Reading a minibinder interface one substitution at a time

An arginine stands out on one helix of our target, a DUF1844 domain-containing protein from the Terrabacteria group. Its long, positively charged side chain has mixed company: a leucine next door, a tyrosine one turn back and a glutamate one turn ahead.

The target sequence: MNQNDYFELLVYMITSAAGLEGEPRIYGPLRMIEASQRLCRLILSEDPENQNLKELIELIENGKGKTMSDEKAFYQMLQDAAAKLVDCI

The starting design, an 89-residue helical minibinder: GLSPAERSALLKRLLVRRAERILEDLEVDEPDEEARRVEARFRELVRELKERIARLDVSDPEASFELYKAINRVENAGVLAGIRLKAAQ

This is the structural model for those sequences.
Amino acid sequence: MNQNDYFELLVYMITSAAGLEGEPRIYGPLRMIEASQRLCRLILSEDPENQNLKELIELIENGKGKTMSDEKAFYQMLQDAAAKLVDCI
Amino acid sequence: GLSPAERSALLKRLLVRRAERILEDLEVDEPDEEARRVEARFRELVRELKERIARLDVSDPEASFELYKAINRVENAGVLAGIRLKAAQ
């Protein structure tokens, strides 16, 4: 496990927070779900057989690109990710 | 720990990584001329961000905050551009 990967996530989160005020509302959830996916990968690196985390990563990957083209599908992905949480912990 | 100079250098490396990841939003399979032109434009924007990062006085909170906002603005434009490129596939 690479400590730089944790610092990269920290920097991503803080710099995103600095810039989200005044941006379109949809970018907040997009930044947060991207950060969550990166965190899933970091957790998975310490527990590489956690199939539920792999499924959550895939779920987010498939849905995060729909932010502008199909907002309803993006929102559904957020709901599905929230429902998946209990299986991952 | 790290000296102040070492902390500054580490933060700048992490910010560079943050800026470089913007280009990932533009990746498409078999890019056409428009996709290559858009990627080239964003490579230049990222290069400009890197120059600003190199000049950053990390102890200047206003300069830091403005730079973080600039990184987000380039990324937001890149996310939108990437969505448009992928929709054209």

The structures and effects on binding described here are all a prediction model's educated guesses, and none has been measured. Each trial makes one substitution in the incumbent, the best binder design so far.

Should L10R, in the binder's first helix, make it bind worse than the starting design?

Result: No, it should bind about the same. The model cannot place the binder reliably with either leucine or arginine here, so there are no contacts to interpret. The start remains the incumbent.

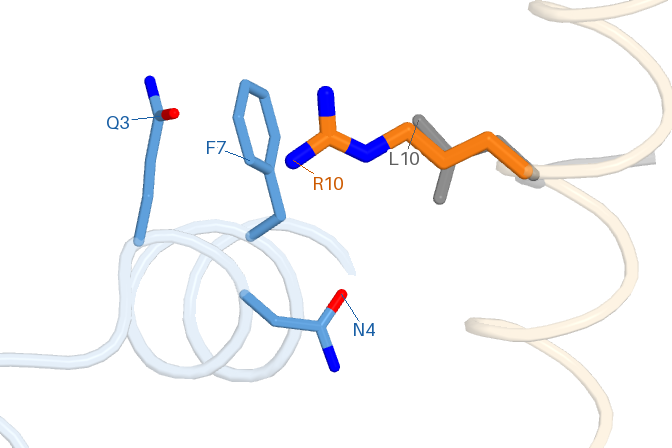
L10R with target Q3, N4 and F7, showing the old side chain in gray, the new one in orange and target residues in blue. These views use one predicted model apiece and draw its polar contacts as dashes; the discussion ignores those that don't recur across predictions.

How should L14W, one turn along that helix, rank against the incumbent?

Result: Below it in predicted binding. Tryptophan is much bulkier than leucine, but neither version has a trustworthy pose, so we cannot say whether bulk is the problem. L14 stays.

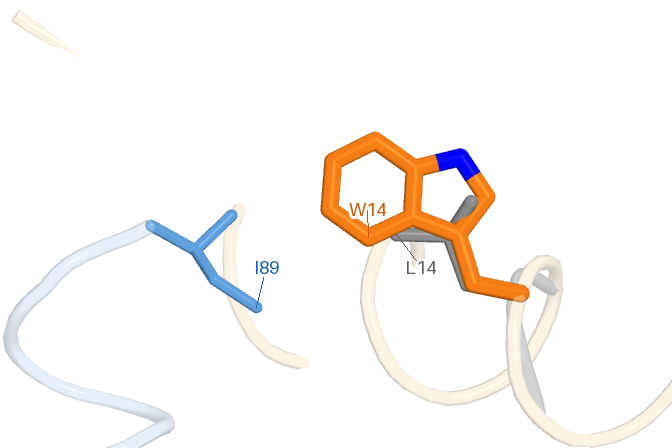
L14W with target I89, the old binder laid onto the new pose.

Is Y68Q, in the binder's third helix, worth making?

Result: Probably not; binding is predicted to fall. The substitution trades a broad aromatic ring for a flexible amide. That may remove useful packing surface, though the placement of both designs is too uncertain to show it. Y68 is kept.

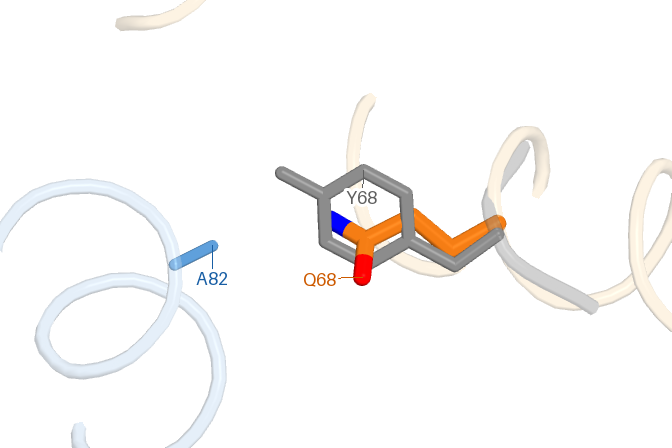
Y68Q with target A82, the old binder laid onto the new pose.

Does V79I, also in the third helix, give a tighter or a looser binder?

Result: Tighter, by prediction. The binder goes from having no reliable placement to a confident one, with I79 resting against target L30. Isoleucine is one carbon larger than valine, and the added reach plausibly helps it meet this hydrophobic side chain. V79I is carried forward.

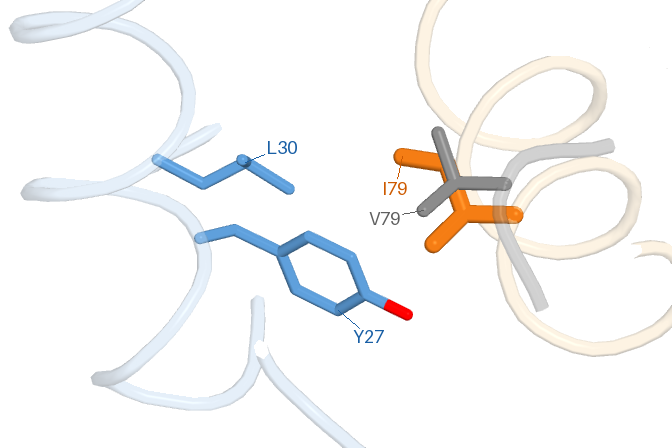
V79I with target Y27 and L30.

Would F65Y, early in the third helix, bind worse than the incumbent?

Result: No, about the same is expected. The binder's phenylalanine lies against target A18. Tyrosine keeps that contact and adds hydrogen bonds to the A18 backbone and target E21, while binder R17 comes to rest on target E8. The new bonds may only repay the cost of taking a hydroxyl out of water. The incumbent holds.

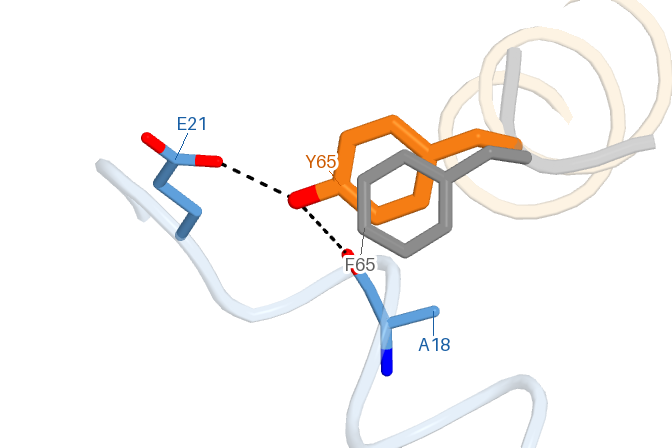
F65Y with target A18 and E21.

Where should N76E, in the middle of the third helix, rank?

Result: Far below the incumbent in predicted binding. Binder N76 hydrogen-bonds to target E23 and R31, the arginine we began with, and sits against target Y27. With glutamate, the model no longer finds a convincing complex. A neutral amide can both donate and accept hydrogen bonds, which suits a spot between opposite charges, whereas an acid is probably repelled by E23. N76 stays.

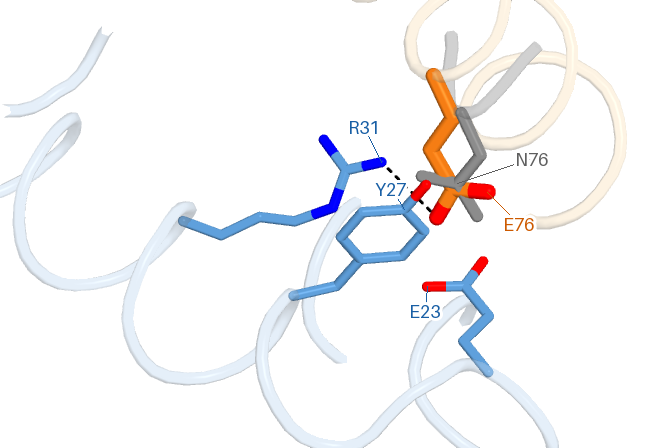
N76E with target E23, Y27 and R31.

Is F65Q worth a place in the binder?

Result: Probably, yes; a gain in binding is predicted. Glutamine gives up the ring's packing against target A18 and hydrogen-bonds to that residue's backbone and to target E21. Along the first helix, binder L15 now meets target T15, binder R17 forms a salt bridge with target E8, and binder R18 leans on target S16. Binder N72 loses its hydrogen bond to the target's T15 backbone.

Tyrosine reaches the same polar partners without a predicted gain, so those bonds alone are an unlikely explanation. The slimmer, more flexible glutamine may let the rest of the binder settle closer. F65Q joins V79I in the incumbent.

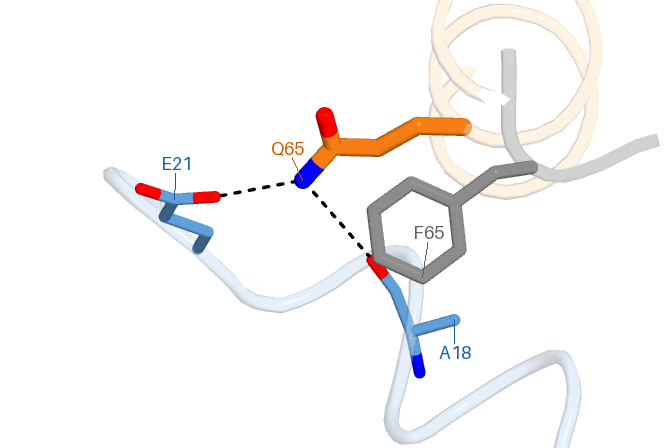
F65Q with target A18 and E21.

Does I79M tighten or loosen binding?

Result: Neither; predicted affinity is about level. In the current pose, binder I79 only grazes target R31, E34 and G65, while methionine reaches target L30. Binder N72 gains a hydrogen bond to target E23 and contact with target R31, but binder R73 loses its salt bridge to E23 and binder E75 its packing against R31. The changes seem to cancel, and I79 stays.

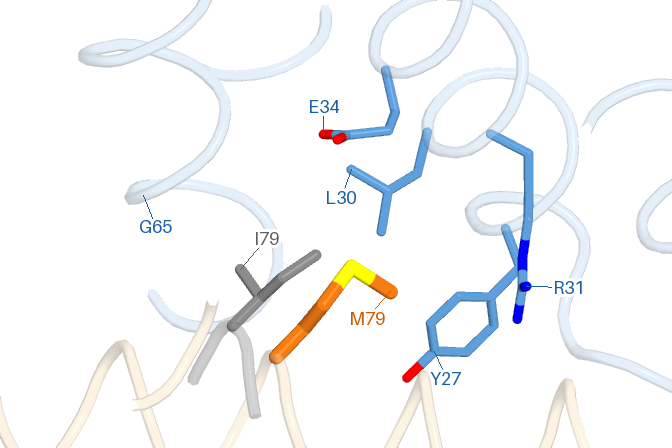
I79M with target Y27, L30, R31, E34 and G65.

Should we expect weaker binding from R17Y, in the first helix?

Result: Yes, it is predicted to bind worse. Binder R17 lies along target E8 and pairs with its charge. Tyrosine still touches E8, but offers a neutral hydrogen bond in place of the salt bridge, a likely cause of the drop.

Elsewhere, binder L14 leaves target E8 and binder Q65 loses its bond to the target's A18 backbone. A new hydrogen bond from binder R18 to target S16 and contact between binder I83 and target K64 apparently do not compensate. R17 is kept.

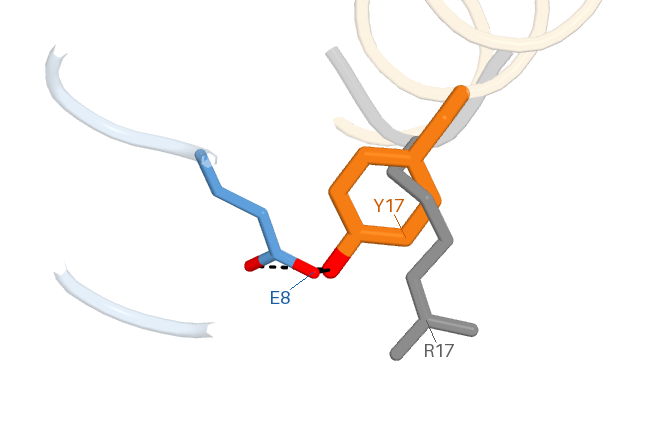
R17Y with target E8.

How does L15V, in the same helix, compare with the incumbent?

Result: It ranks far lower in predicted binding. Binder L15 nestles against target V11 and T15, and the valine variant has no dependable pose. Valine is also hydrophobic, but it is shorter and less comfortable in a helix, so it may both fall short of this patch and unsettle the backbone. L15 stays.

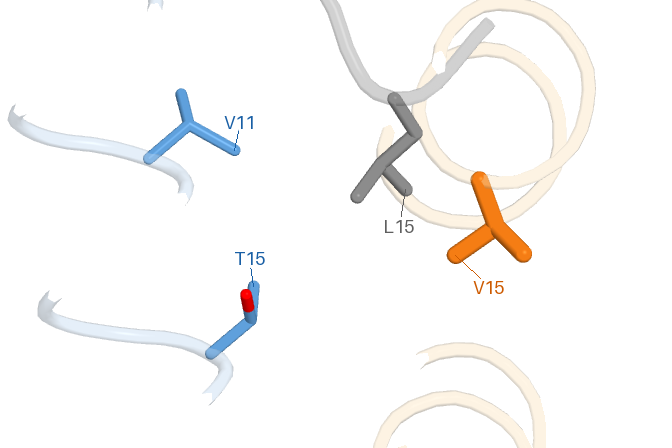
L15V with target V11 and T15.

Is there a case for L14I, one position earlier?

Result: Not for binding; no real change is expected. Binder L14 touches target F7, E8 and V11, and isoleucine retains E8 and V11. Binder R18 meanwhile swaps packing against target S16 for a hydrogen bond to it. A hydrophobic side chain of the same size seems to serve about equally well, and the incumbent keeps L14.

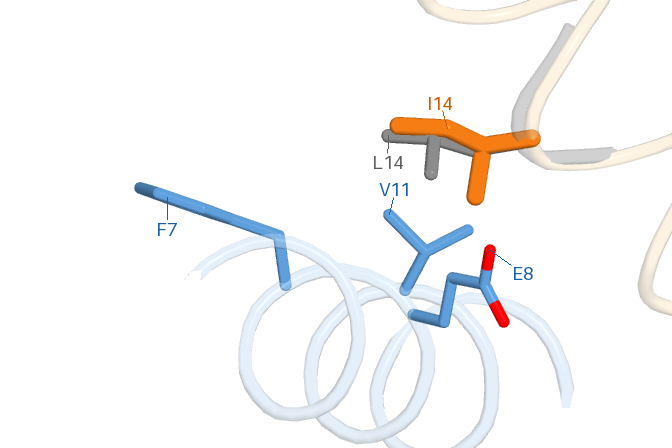
L14I with target F7, E8 and V11.

Is the binder tighter or looser with E75A in its third helix?

Result: Much looser, the model predicts. Binder E75 lies against target Y12 and R31, hydrogen-bonding to the tyrosine and forming a salt bridge with the arginine. Alanine can make neither bond, and the binder's placement becomes uncertain. These interactions appear to matter far more than any repulsion E75 feels from nearby target E34. E75 stays.

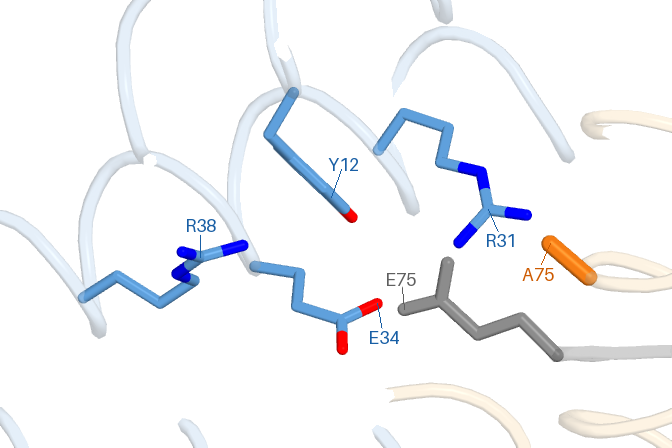
E75A with target Y12, R31, E34 and R38.

Would R18P, in the first helix, bind worse than the incumbent?

Result: Yes, weaker binding is expected. Binder R18 rests on target Y12 and S16 and hydrogen-bonds to target T15, despite the like charge of target R31 nearby. Proline keeps only the Y12 contact and, lacking a backbone amide hydrogen, may distort the helix.

The effects spread: binder L15 leaves target T15, binder N72 loses its bond to the target's S16 backbone, and binder R73 loses its salt bridge to target E23. Binder N72 and I79 pick up target R31, and binder L80 meets target Y27, but the incumbent keeps R18.

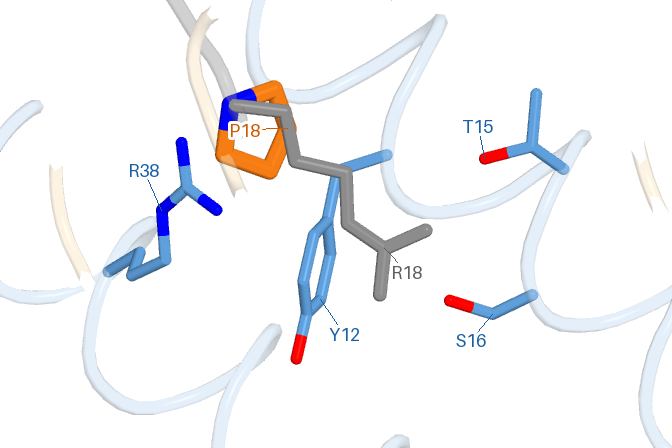
R18P with target Y12, T15, S16 and R38.

How should P31E, in a binder loop, rank against the incumbent?

Result: Above it in predicted binding. Neither proline nor glutamate makes lasting contact with the target here. The only new feature is that binder R21 approaches target R41, another positive charge, so the contacts do not explain the gain. P31E is carried forward.

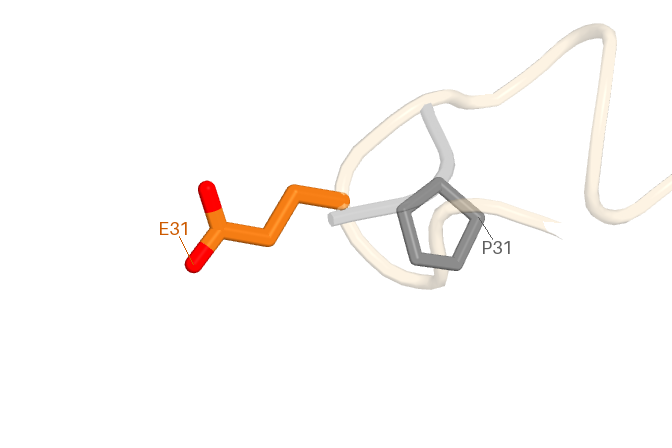
P31E, the old binder laid onto the new pose, with no target residue near enough to draw.

Is L80E, in the third helix, worth adopting?

Result: Probably not; the model predicts a loss of binding. Binder L80 just brushes target M68, while glutamate hydrogen-bonds to target Y27. Binder N72 gains contacts with target G19 and R31, and binder N76 bonds to target E23. However, binder L11, L15 and Y68 lose their packing against target V11, T15 and A18, respectively. The new bonds may come with a shift that costs more in packing than it returns. L80 stays.

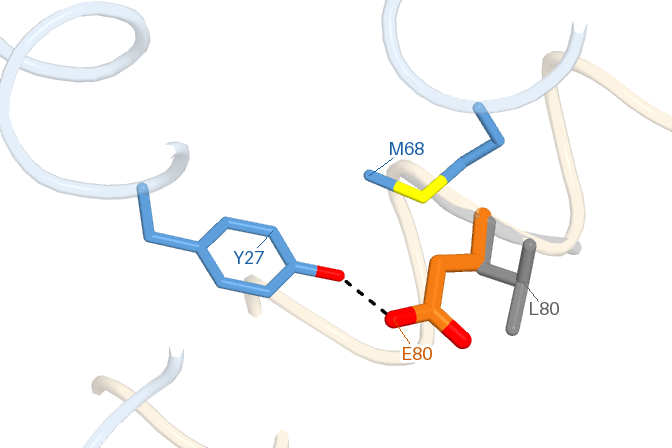
L80E with target Y27 and M68, the old binder laid onto the new pose.

Does I83A, a turn further on, make for tighter or looser binding?

Result: Tighter, as modelled. Binder I83 only skims target G65, yet the smaller alanine sits snugly against it. Glycine has no side chain, so a small partner plausibly lets the helices approach each other. Although binder K69 loses contact with target G19, I83A enters the incumbent.

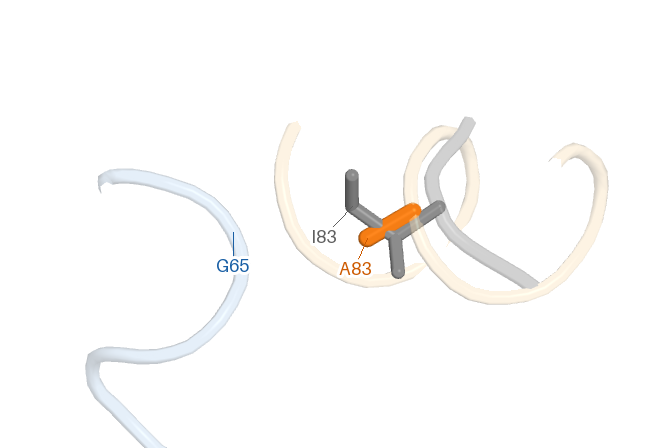
I83A with target G65.

Should I79V, a return to the starting residue, bind worse than the incumbent?

Result: Yes, it is predicted to bind worse. Both side chains now lie against target K64. With valine, binder R18 bonds to target S16, and binder K69 gains contacts with target G19 and the E21 backbone. Binder R21 and D25 also move clear of the like charges of target R41 and E34. These changes look favorable and leave the drop unexplained, but the ranking agrees with the V79I trial. I79 stays.

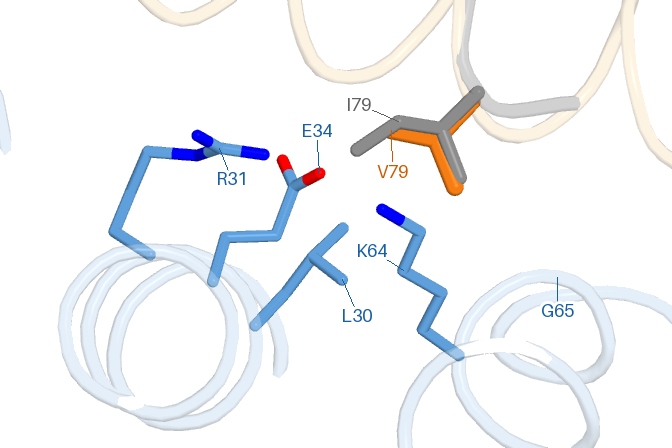
I79V with target L30, R31, E34, K64 and G65.

Where does L15P, in the first helix, rank?

Result: Far below the incumbent in predicted binding. Binder L15 presses against target T15, and with proline the model cannot settle on a complex. Proline, like valine, has less reach than leucine and suits a helix less well, so either shortcoming could account for both trials. L15 is kept.

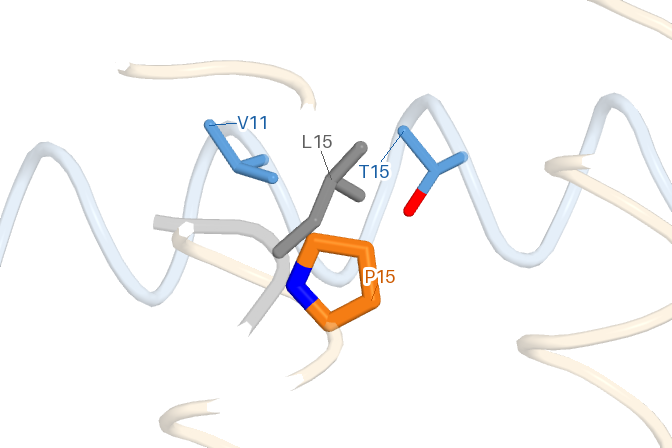
L15P with target V11 and T15, the variant laid onto the earlier design's pose.

The best design overall carries P31E, F65Q, V79I and I83A. It is predicted to bind far better than the start, with a confidently modelled interface.

Its sequence: GLSPAERSALLKRLLVRRAERILEDLEVDEEDEEARRVEARFRELVRELKERIARLDVSDPEASQELYKAINRVENAGILAGARLKAAQ

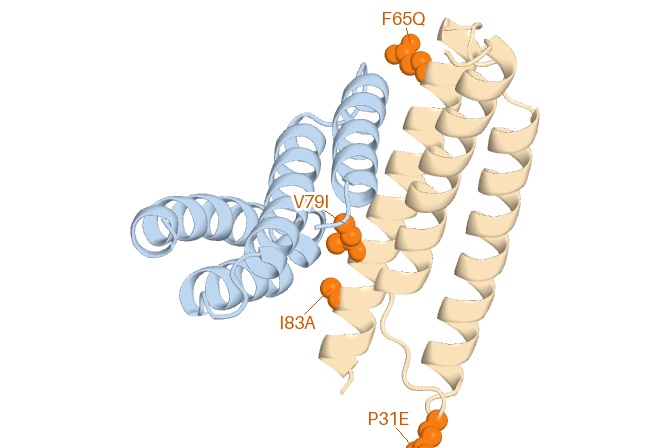
The whole final complex, with the target in pale blue, the binder in pale orange and side chains that differ from the start as orange spheres.

So what does this target want? Around its R31, the predictions favor closely matched polar groups. Binder position 75 calls for a glutamate, which in the final model hydrogen-bonds to target Y12 and pairs with target R31 and R38. Position 76 calls for a neutral amide that can bond to R31. On the binder's first helix, the predictions favor leucine at 15 against target T15, leucine or isoleucine at 14 against target V11, arginine at 17 for target E8, and arginine at 18 across target Y12, T15 and S16.

Along the rest of the third helix, they favor glutamine at 65 for target E21, isoleucine or methionine at 79, leucine at 80 beside target M68, and a small alanine at 83 opposite target G65. Tyrosine at 68, which ends up on target T15 and A18, and glutamate at loop position 31 are also preferred, for less certain reasons.

The predictions argue against proline at binder position 15 or 18, valine at 15 or 79, removing the charge at 17 or 75, and adding an acid at 76 or 80. They also favor judging any new hydrogen bond by what happens to the packing around it.